# Shaping a minibinder against adenylate kinase

The starting design is a 66-residue minibinder that lays its second and third helices against adenylate kinase from Solirubrobacter.

Starting design: MSAEEIKKLSLEERERELEKKFEELQKEYRKEKRSGGELSEKFEEAFYKFLIAAILYYDKEDEEFD

Target: MFELADKALGSGPMSMRVLMLAPPGGGKGTQGTRLARTLGVEHISSGDLLRAAVAEDTPLGREVDGYLKRGELAPDAIVTEAIRPILATRENYVLDGFPRKLSQTEGVDFDVVVYLDVPDEVVTRRLLGRGRADDRPEVIAERLRHYAADTEPLVDYYQQRGVLLRVDGDRPEDEIAAELAEKLAAKA

The two are predicted to dock like this:
Amino acid sequence: MFELADKALGSGPMSMRVLMLAPPGGGKGTQGTRLARTLGVEHISSGDLLRAAVAEDTPLGREVDGYLKRGELAPDAIVTEAIRPILATRENYVLDGFPRKLSQTEGVDFDVVVYLDVPDEVVTRRLLGRGRADDRPEVIAERLRHYAADTEPLVDYYQQRGVLLRVDGDRPEDEIAAELAEKLAAKA
Amino acid sequence: MSAEEIKKLSLEERERELEKKFEELQKEYRKEKRSGGELSEKFEEAFYKFLIAAILYYDKEDEEFD
Repeated sequence: MFELADKALGSGPMSMRVLMLAPPGGGKGTQGTRLARTLGVEHISSGDLLRAAVAEDTPLGREVDGYLKRGELAPDAIVTEAIRPILATRENYVLDGFPRKLSQTEGVDFDVVVYLDVPDEVVTRRLLGRGRADDRPEVIAERLRHYAADTEPLVDYYQQRGVLLRVDGDRPEDEIAAELAEKLAAKA
Repeated sequence: MSAEEIKKLSLEERERELEKKFEELQKEYRKEKRSGGELSEKFEEAFYKFLIAAILYYDKEDEEFD
């Protein structure tokens, strides 16, 4: 039975779907890349998923018809409908940037959700220190307010589902990466 | 606005362009439903433009927020 050999080599409960959550300046891209390398899985962004949706040239218009008909639609619901089928084809990854708010969670499940917990004053200092023209204090404050409004319900959602791993993100990168590697290896 | 023009925009400007593309998508949808319900090449074109704007917005956000 050749199917049994194939099943033994790569099927079953070997999925590891990880979501990274962090405030702006919180290091989710850096830590996501490092964790993906440690776990031997791909690191995926929401942009990567959308590029895949465009490349597959699926009849997405029919899938979003119900949302457009109801007239309640926000842009993020359309993005969600484009992303969900692409993400459903993958079982092993570290994902960054989607979902970004509670309304995007339907039909999207993870084995672990990592939340890098960094105080607002720390991320503000990091962003001001990098010297980009857009990193003015009032712009940063607004971004943090938007992030908090979108992310607090999302963190609560994953906490209630028992998959949230809160990690102190106000530490050197190597210490954070070592903790993530240790804790995610324990969940495998 | 073209993808190359959007690439020159700030994060906030890209967000406004994404919203504009969404409004254009809704406009095409409403025209198609008034005229008999089949989704046209124009609707699909508006949908692809919306997705491109979304990609460019999220790429910029990742770049700025890492």

The binder's Phe22, Phe47 and Phe50 gather around target Ile78, while its Ile55 and Tyr58 cover target Leu50. Its acidic tail reaches past several target arginines to the glycine-rich loop around target Gly25. All structures and outcomes here are predictions, untested by experiment.

Each step edits the parent, meaning the best design so far.

## Helix 2, helix 3 and the tail

What does p.Tyr29Leu/p.Glu64Lys do? It ranks about level with the parent, which stays. Leu29 keeps touching target Leu68 but gives up the tyrosine's hydrogen bonds to target Asp65. Position 64 trades a salt bridge with target Arg143 for one with target Asp96. Elsewhere, binder Phe65 loses its contacts and binder Lys60 pairs with target Asp134, so gains may offset losses.

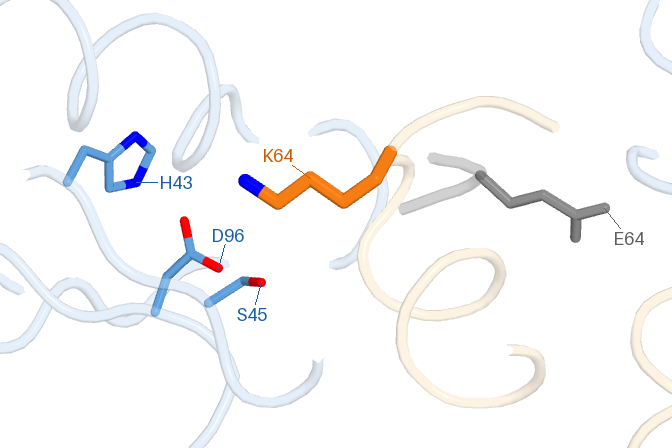
The p.Glu64Lys edit near target His43, Ser45 and Asp96, with the old binder laid onto the new pose, the old side chain gray, the new orange and target residues blue. Dashes in these pictures mark polar contacts in a single prediction; only those that persist from model to model count as bonds in the text.

How does p.Tyr48Phe/p.Tyr58Glu fare? It is predicted to bind far worse and is dropped. In the parent, Tyr48 rests on target Val54, and Tyr58 on target Leu50, Val79 and Arg100. The variant cannot be placed reliably. A carboxylate beside leucine and valine may be costly, but neither edit is tested alone.

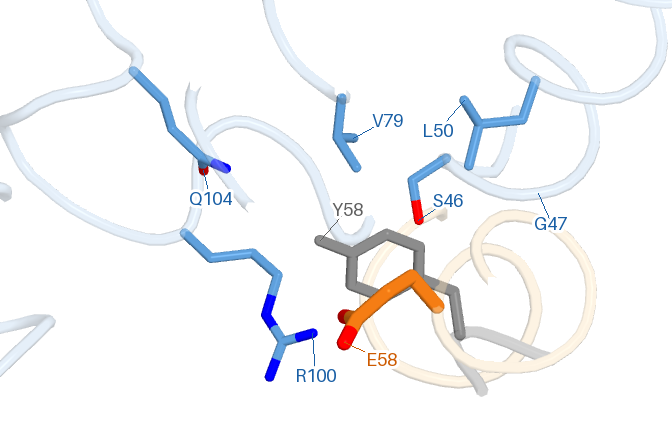
The p.Tyr58Glu edit laid onto the parent's pose, near target Leu50, Val79 and Arg100.

And p.Tyr48Arg/p.Phe65Asp? This pair ranks higher and becomes the parent. Arg48 only grazes target Val54. Binder Asp65 keeps the phenylalanine's contact with target Pro24 and its backbone hydrogen bond to target Gly25, but replaces packing on target Arg143 with a salt bridge. The backbone of binder Glu64 also gains a hydrogen bond to that arginine. Charge pairing plausibly helps, though the two edits cannot be separated.

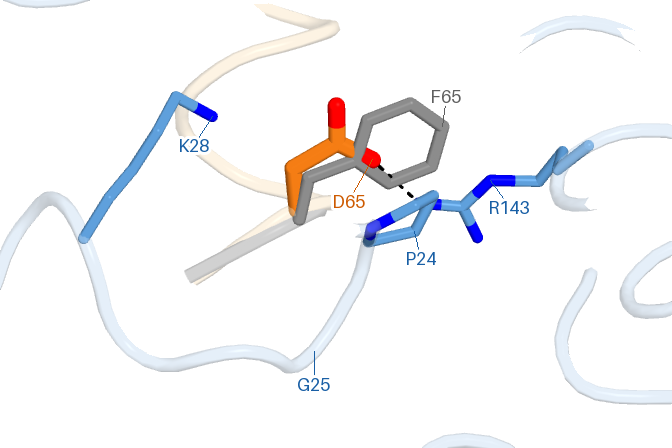
The p.Phe65Asp edit beside target Pro24, Gly25, Lys28 and Arg143.

## Along helix 3 and its flanks

What follows from p.Glu44Gln? The ranking hardly moves, and the parent is kept. Glu44 lies against target Pro59, whereas the glutamine finds no lasting partner. Neither that contact nor the charge appears essential.

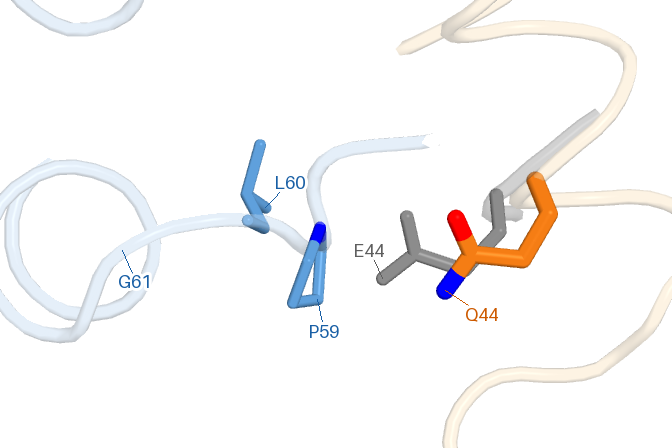
The p.Glu44Gln edit near target Pro59, Leu60 and Gly61.

What about p.Ala54Met? Predicted binding is worse, so alanine stays. Ala54 just brushes target Leu50 and Val79. Methionine presses on both and on target Pro75, but binder Phe50 loses its contact with Val79. The longer side chain may compete with a well-placed neighbour.

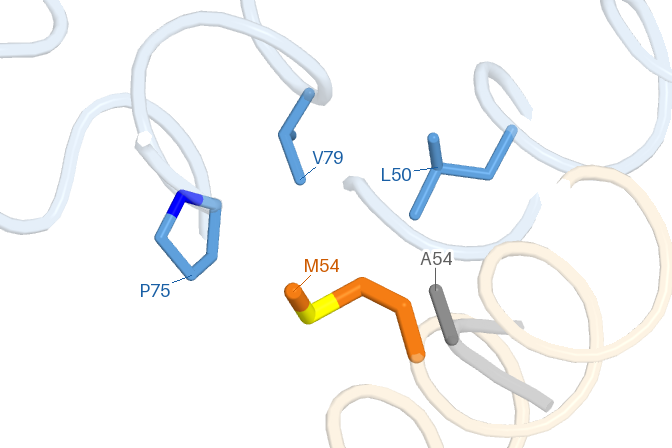
The p.Ala54Met edit among target Leu50, Pro75 and Val79.

Where does p.Phe43Thr/p.Tyr58Thr land? It roughly ties with the parent and is not kept. Position 43 lets go of target Gly61 and Leu68, although binder Leu25 now reaches that leucine. Thr58 touches target Ser46 in place of Leu50, Val79 and Arg100. The contacts do not readily explain why losing both rings costs so little.

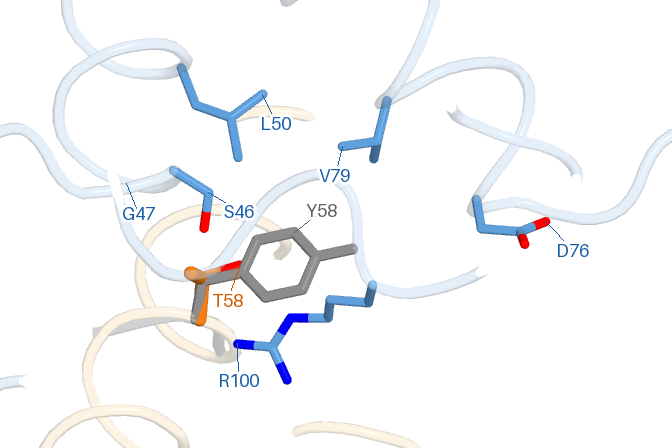
The p.Tyr58Thr edit near target Ser46, Leu50, Val79 and Arg100.

What comes of p.Gln26Tyr/p.Asp62Tyr? Predicted binding is much the same, and the parent stands. Tyr26 settles on target Leu68 and Gly71, which glutamine only skimmed. Tyr62 lies against target Gly29 and Asp96, removing a like-charge encounter with Asp96 but also a salt bridge with target Arg100. These effects may cancel.

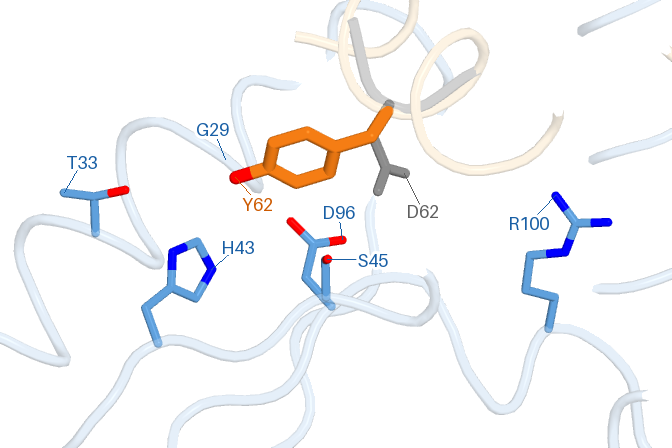
The p.Asp62Tyr edit near target Gly29, Asp96 and Arg100.

How about p.Tyr58Gln/p.Asp65Pro? This step ranks far lower and is discarded. No dependable pose shows what becomes of Tyr58's packing around target Leu50, or of binder Asp65's bonds to target Gly25 and Arg143. Proline lacks both a charge and a backbone NH, and can distort a helix. That makes it a suspect, given that threonine was tolerated at 58, but glutamine is not cleared.

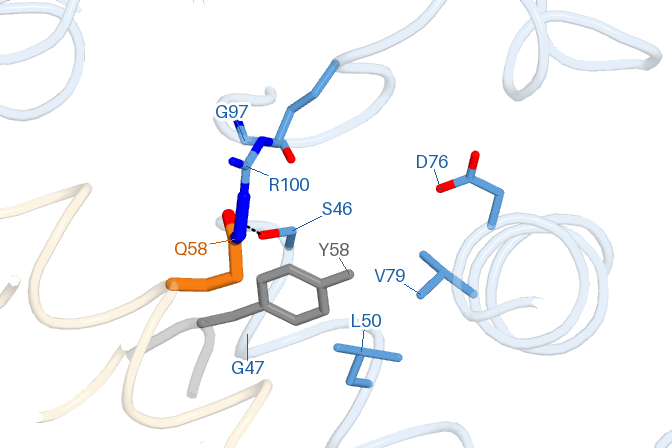
The p.Tyr58Gln edit near target Leu50, Val79 and Arg100.

## The two ends of helix 3

What does p.Glu44Ala bring? It ranks lower, so Glu44 remains. The contact with target Pro59 disappears, and far away binder Glu64 and Asp65 lose their bonds to target Arg143. Glutamine also lost Pro59 without penalty, so that loss is an insufficient explanation. A long polar side chain may suit this position.

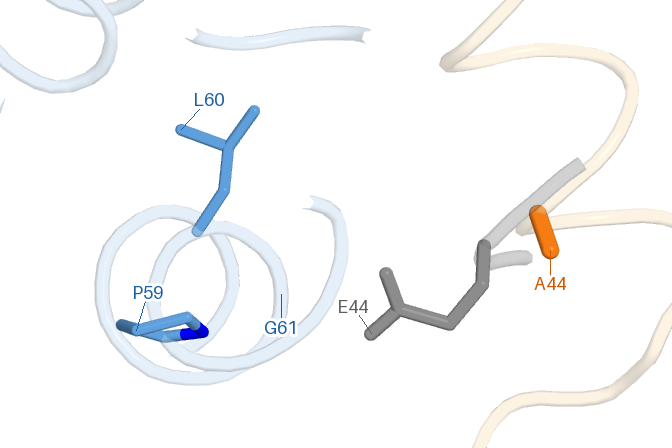
The p.Glu44Ala edit beside target Pro59, Leu60 and Gly61.

And p.Glu44Leu/p.Asp66Ala? The pair is predicted to bind worse and is set aside. Neither new residue holds a steady contact. Position 44 leaves target Pro59, position 66 loses hydrogen bonds to target Gly29 and Thr30, and binder Asp65 loses its backbone bond to target Gly25. Such glycine-rich sites commonly cradle anions, so removing the carboxylate may hurt, though Leu44 could also contribute.

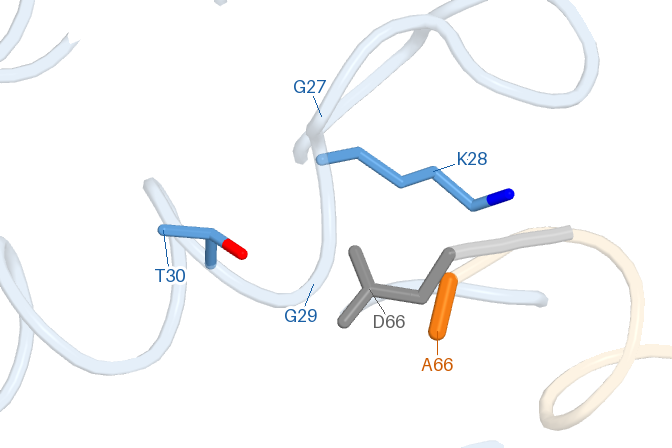
The p.Asp66Ala edit beside target Gly27, Lys28, Gly29 and Thr30.

## The middle of helix 3

What happens with p.Ile55Ala? It is predicted to bind far better and becomes the parent. Isoleucine leaned on target Leu50 and Arg51, while alanine sits against target Gly47 and Leu50. Binder Ile52 now reaches target Val54 too. A small side chain opposite a glycine probably lets the helices nest more closely.

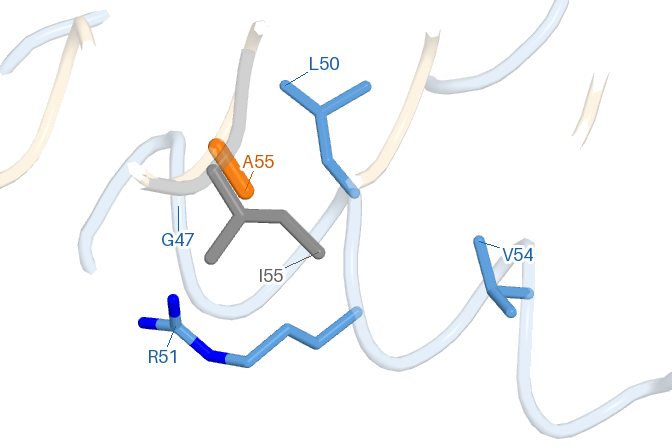
The p.Ile55Ala edit facing target Gly47, Leu50, Arg51 and Val54.

How does p.Phe47Tyr compare? It ranks about even, and phenylalanine is retained. Both rings contact target Leu60, Gly61, Val64 and Ile78. Tyrosine adds a hydrogen bond to target Glu63, but binder Arg48 loses a salt bridge with target Asp57, perhaps an equal trade.

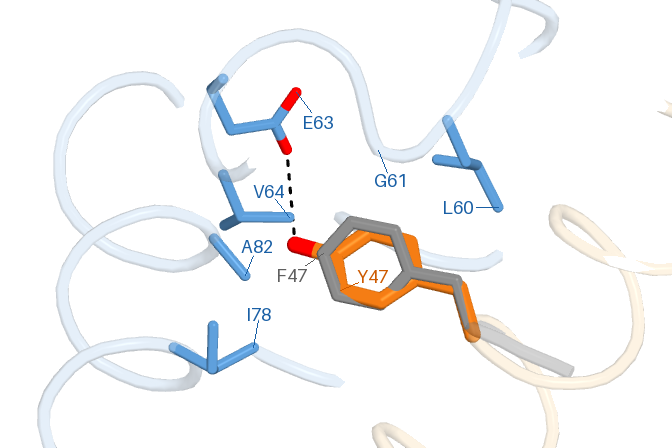
The p.Phe47Tyr edit among target Leu60, Glu63, Val64 and Ile78.

What of p.Ala55Asp? It ranks far lower, leaving alanine in place. Aspartate keeps target Leu50 and forms a salt bridge with target Arg51, yet loses target Gly47. Binder Asp66 also loses its hydrogen bond to target Gly29. The new bridge apparently cannot pay for putting a larger, charged group in a tight spot.

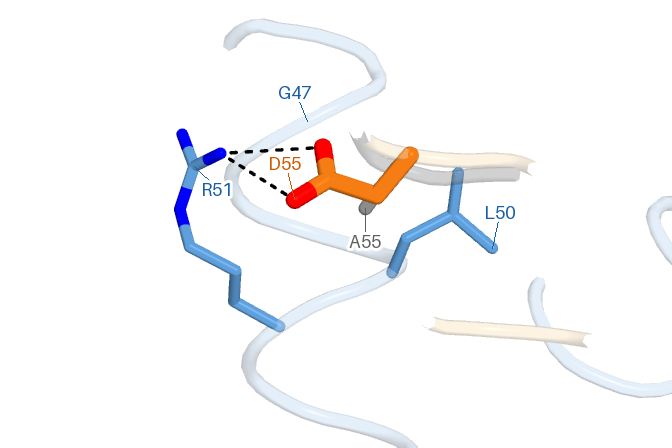
The p.Ala55Asp edit facing target Gly47, Leu50 and Arg51.

## The acidic tail

Where does p.Asp62Pro/p.Glu64Asp lead? Predicted binding is far worse, and the parent stays. There, Asp62 pairs with target Arg100, and Glu64 makes backbone hydrogen bonds to target Arg130 and Arg143. The variant has no trustworthy pose. Since tyrosine was tolerated at 62, backbone distortion by proline seems likelier than lost charge, but shortening residue 64 may also matter.

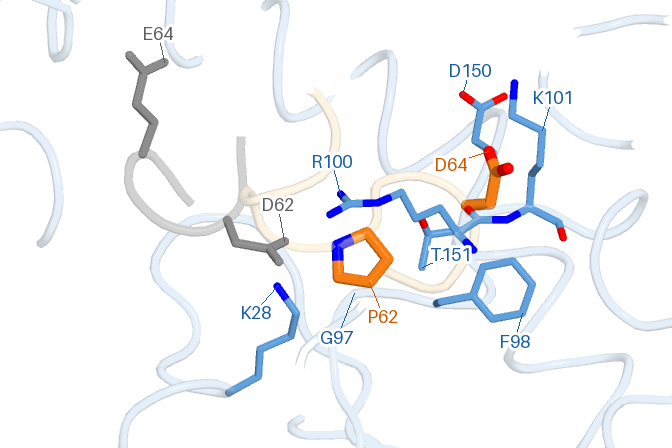
The p.Asp62Pro/p.Glu64Asp edits laid onto the parent's pose, near target Lys28, Gly97 and Arg100.

What does p.Glu61Leu change? The rank is essentially unchanged, so the edit is not adopted. Leucine packs against target Arg100 where glutamate made a salt bridge, and binder Asp65 picks up a bridge to that arginine, possibly compensating.

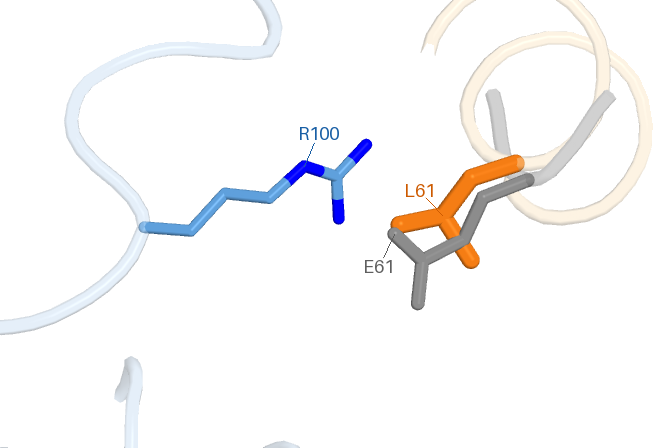
The p.Glu61Leu edit beside target Arg100.

## The whole interface

The best design carries p.Tyr48Arg/p.Ile55Ala/p.Phe65Asp. It ranks far higher than the start, and its interface is predicted with confidence.

Final design: MSAEEIKKLSLEERERELEKKFEELQKEYRKEKRSGGELSEKFEEAFRKFLIAAALYYDKEDEEDD

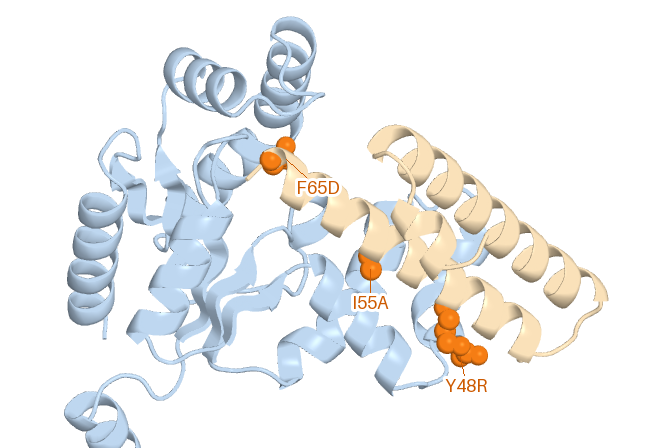
The final complex, with the target pale blue, the binder pale orange and side chains that differ from the start as orange spheres.

What, then, does this target want? The predictions favor a hydrophobic face, with binder Phe22, Phe47 and Phe50 around target Ile78, and binder Leu51 and Ile52 on target Val54. At its edge, binder Arg48 pairs with target Asp57. Within that face they favor alanine at 54 and especially at 55, opposite target Gly47. The binder's rings at 29, 43 and 58 add contacts, but each is replaceable in at least one combination.

They also favor an acidic tail, with binder Glu61 and Asp62 near target Arg100, binder Asp65 at target Arg143, and binder Asp66 against target Gly29. The charge at either 61 or 62 appears dispensable, while binder position 44 does best with glutamate or glutamine. The predictions discourage bulk at 54, bulk or negative charge at 55 and, on the weaker evidence of paired edits, glutamate at 58, loss of Asp66 and proline in the tail.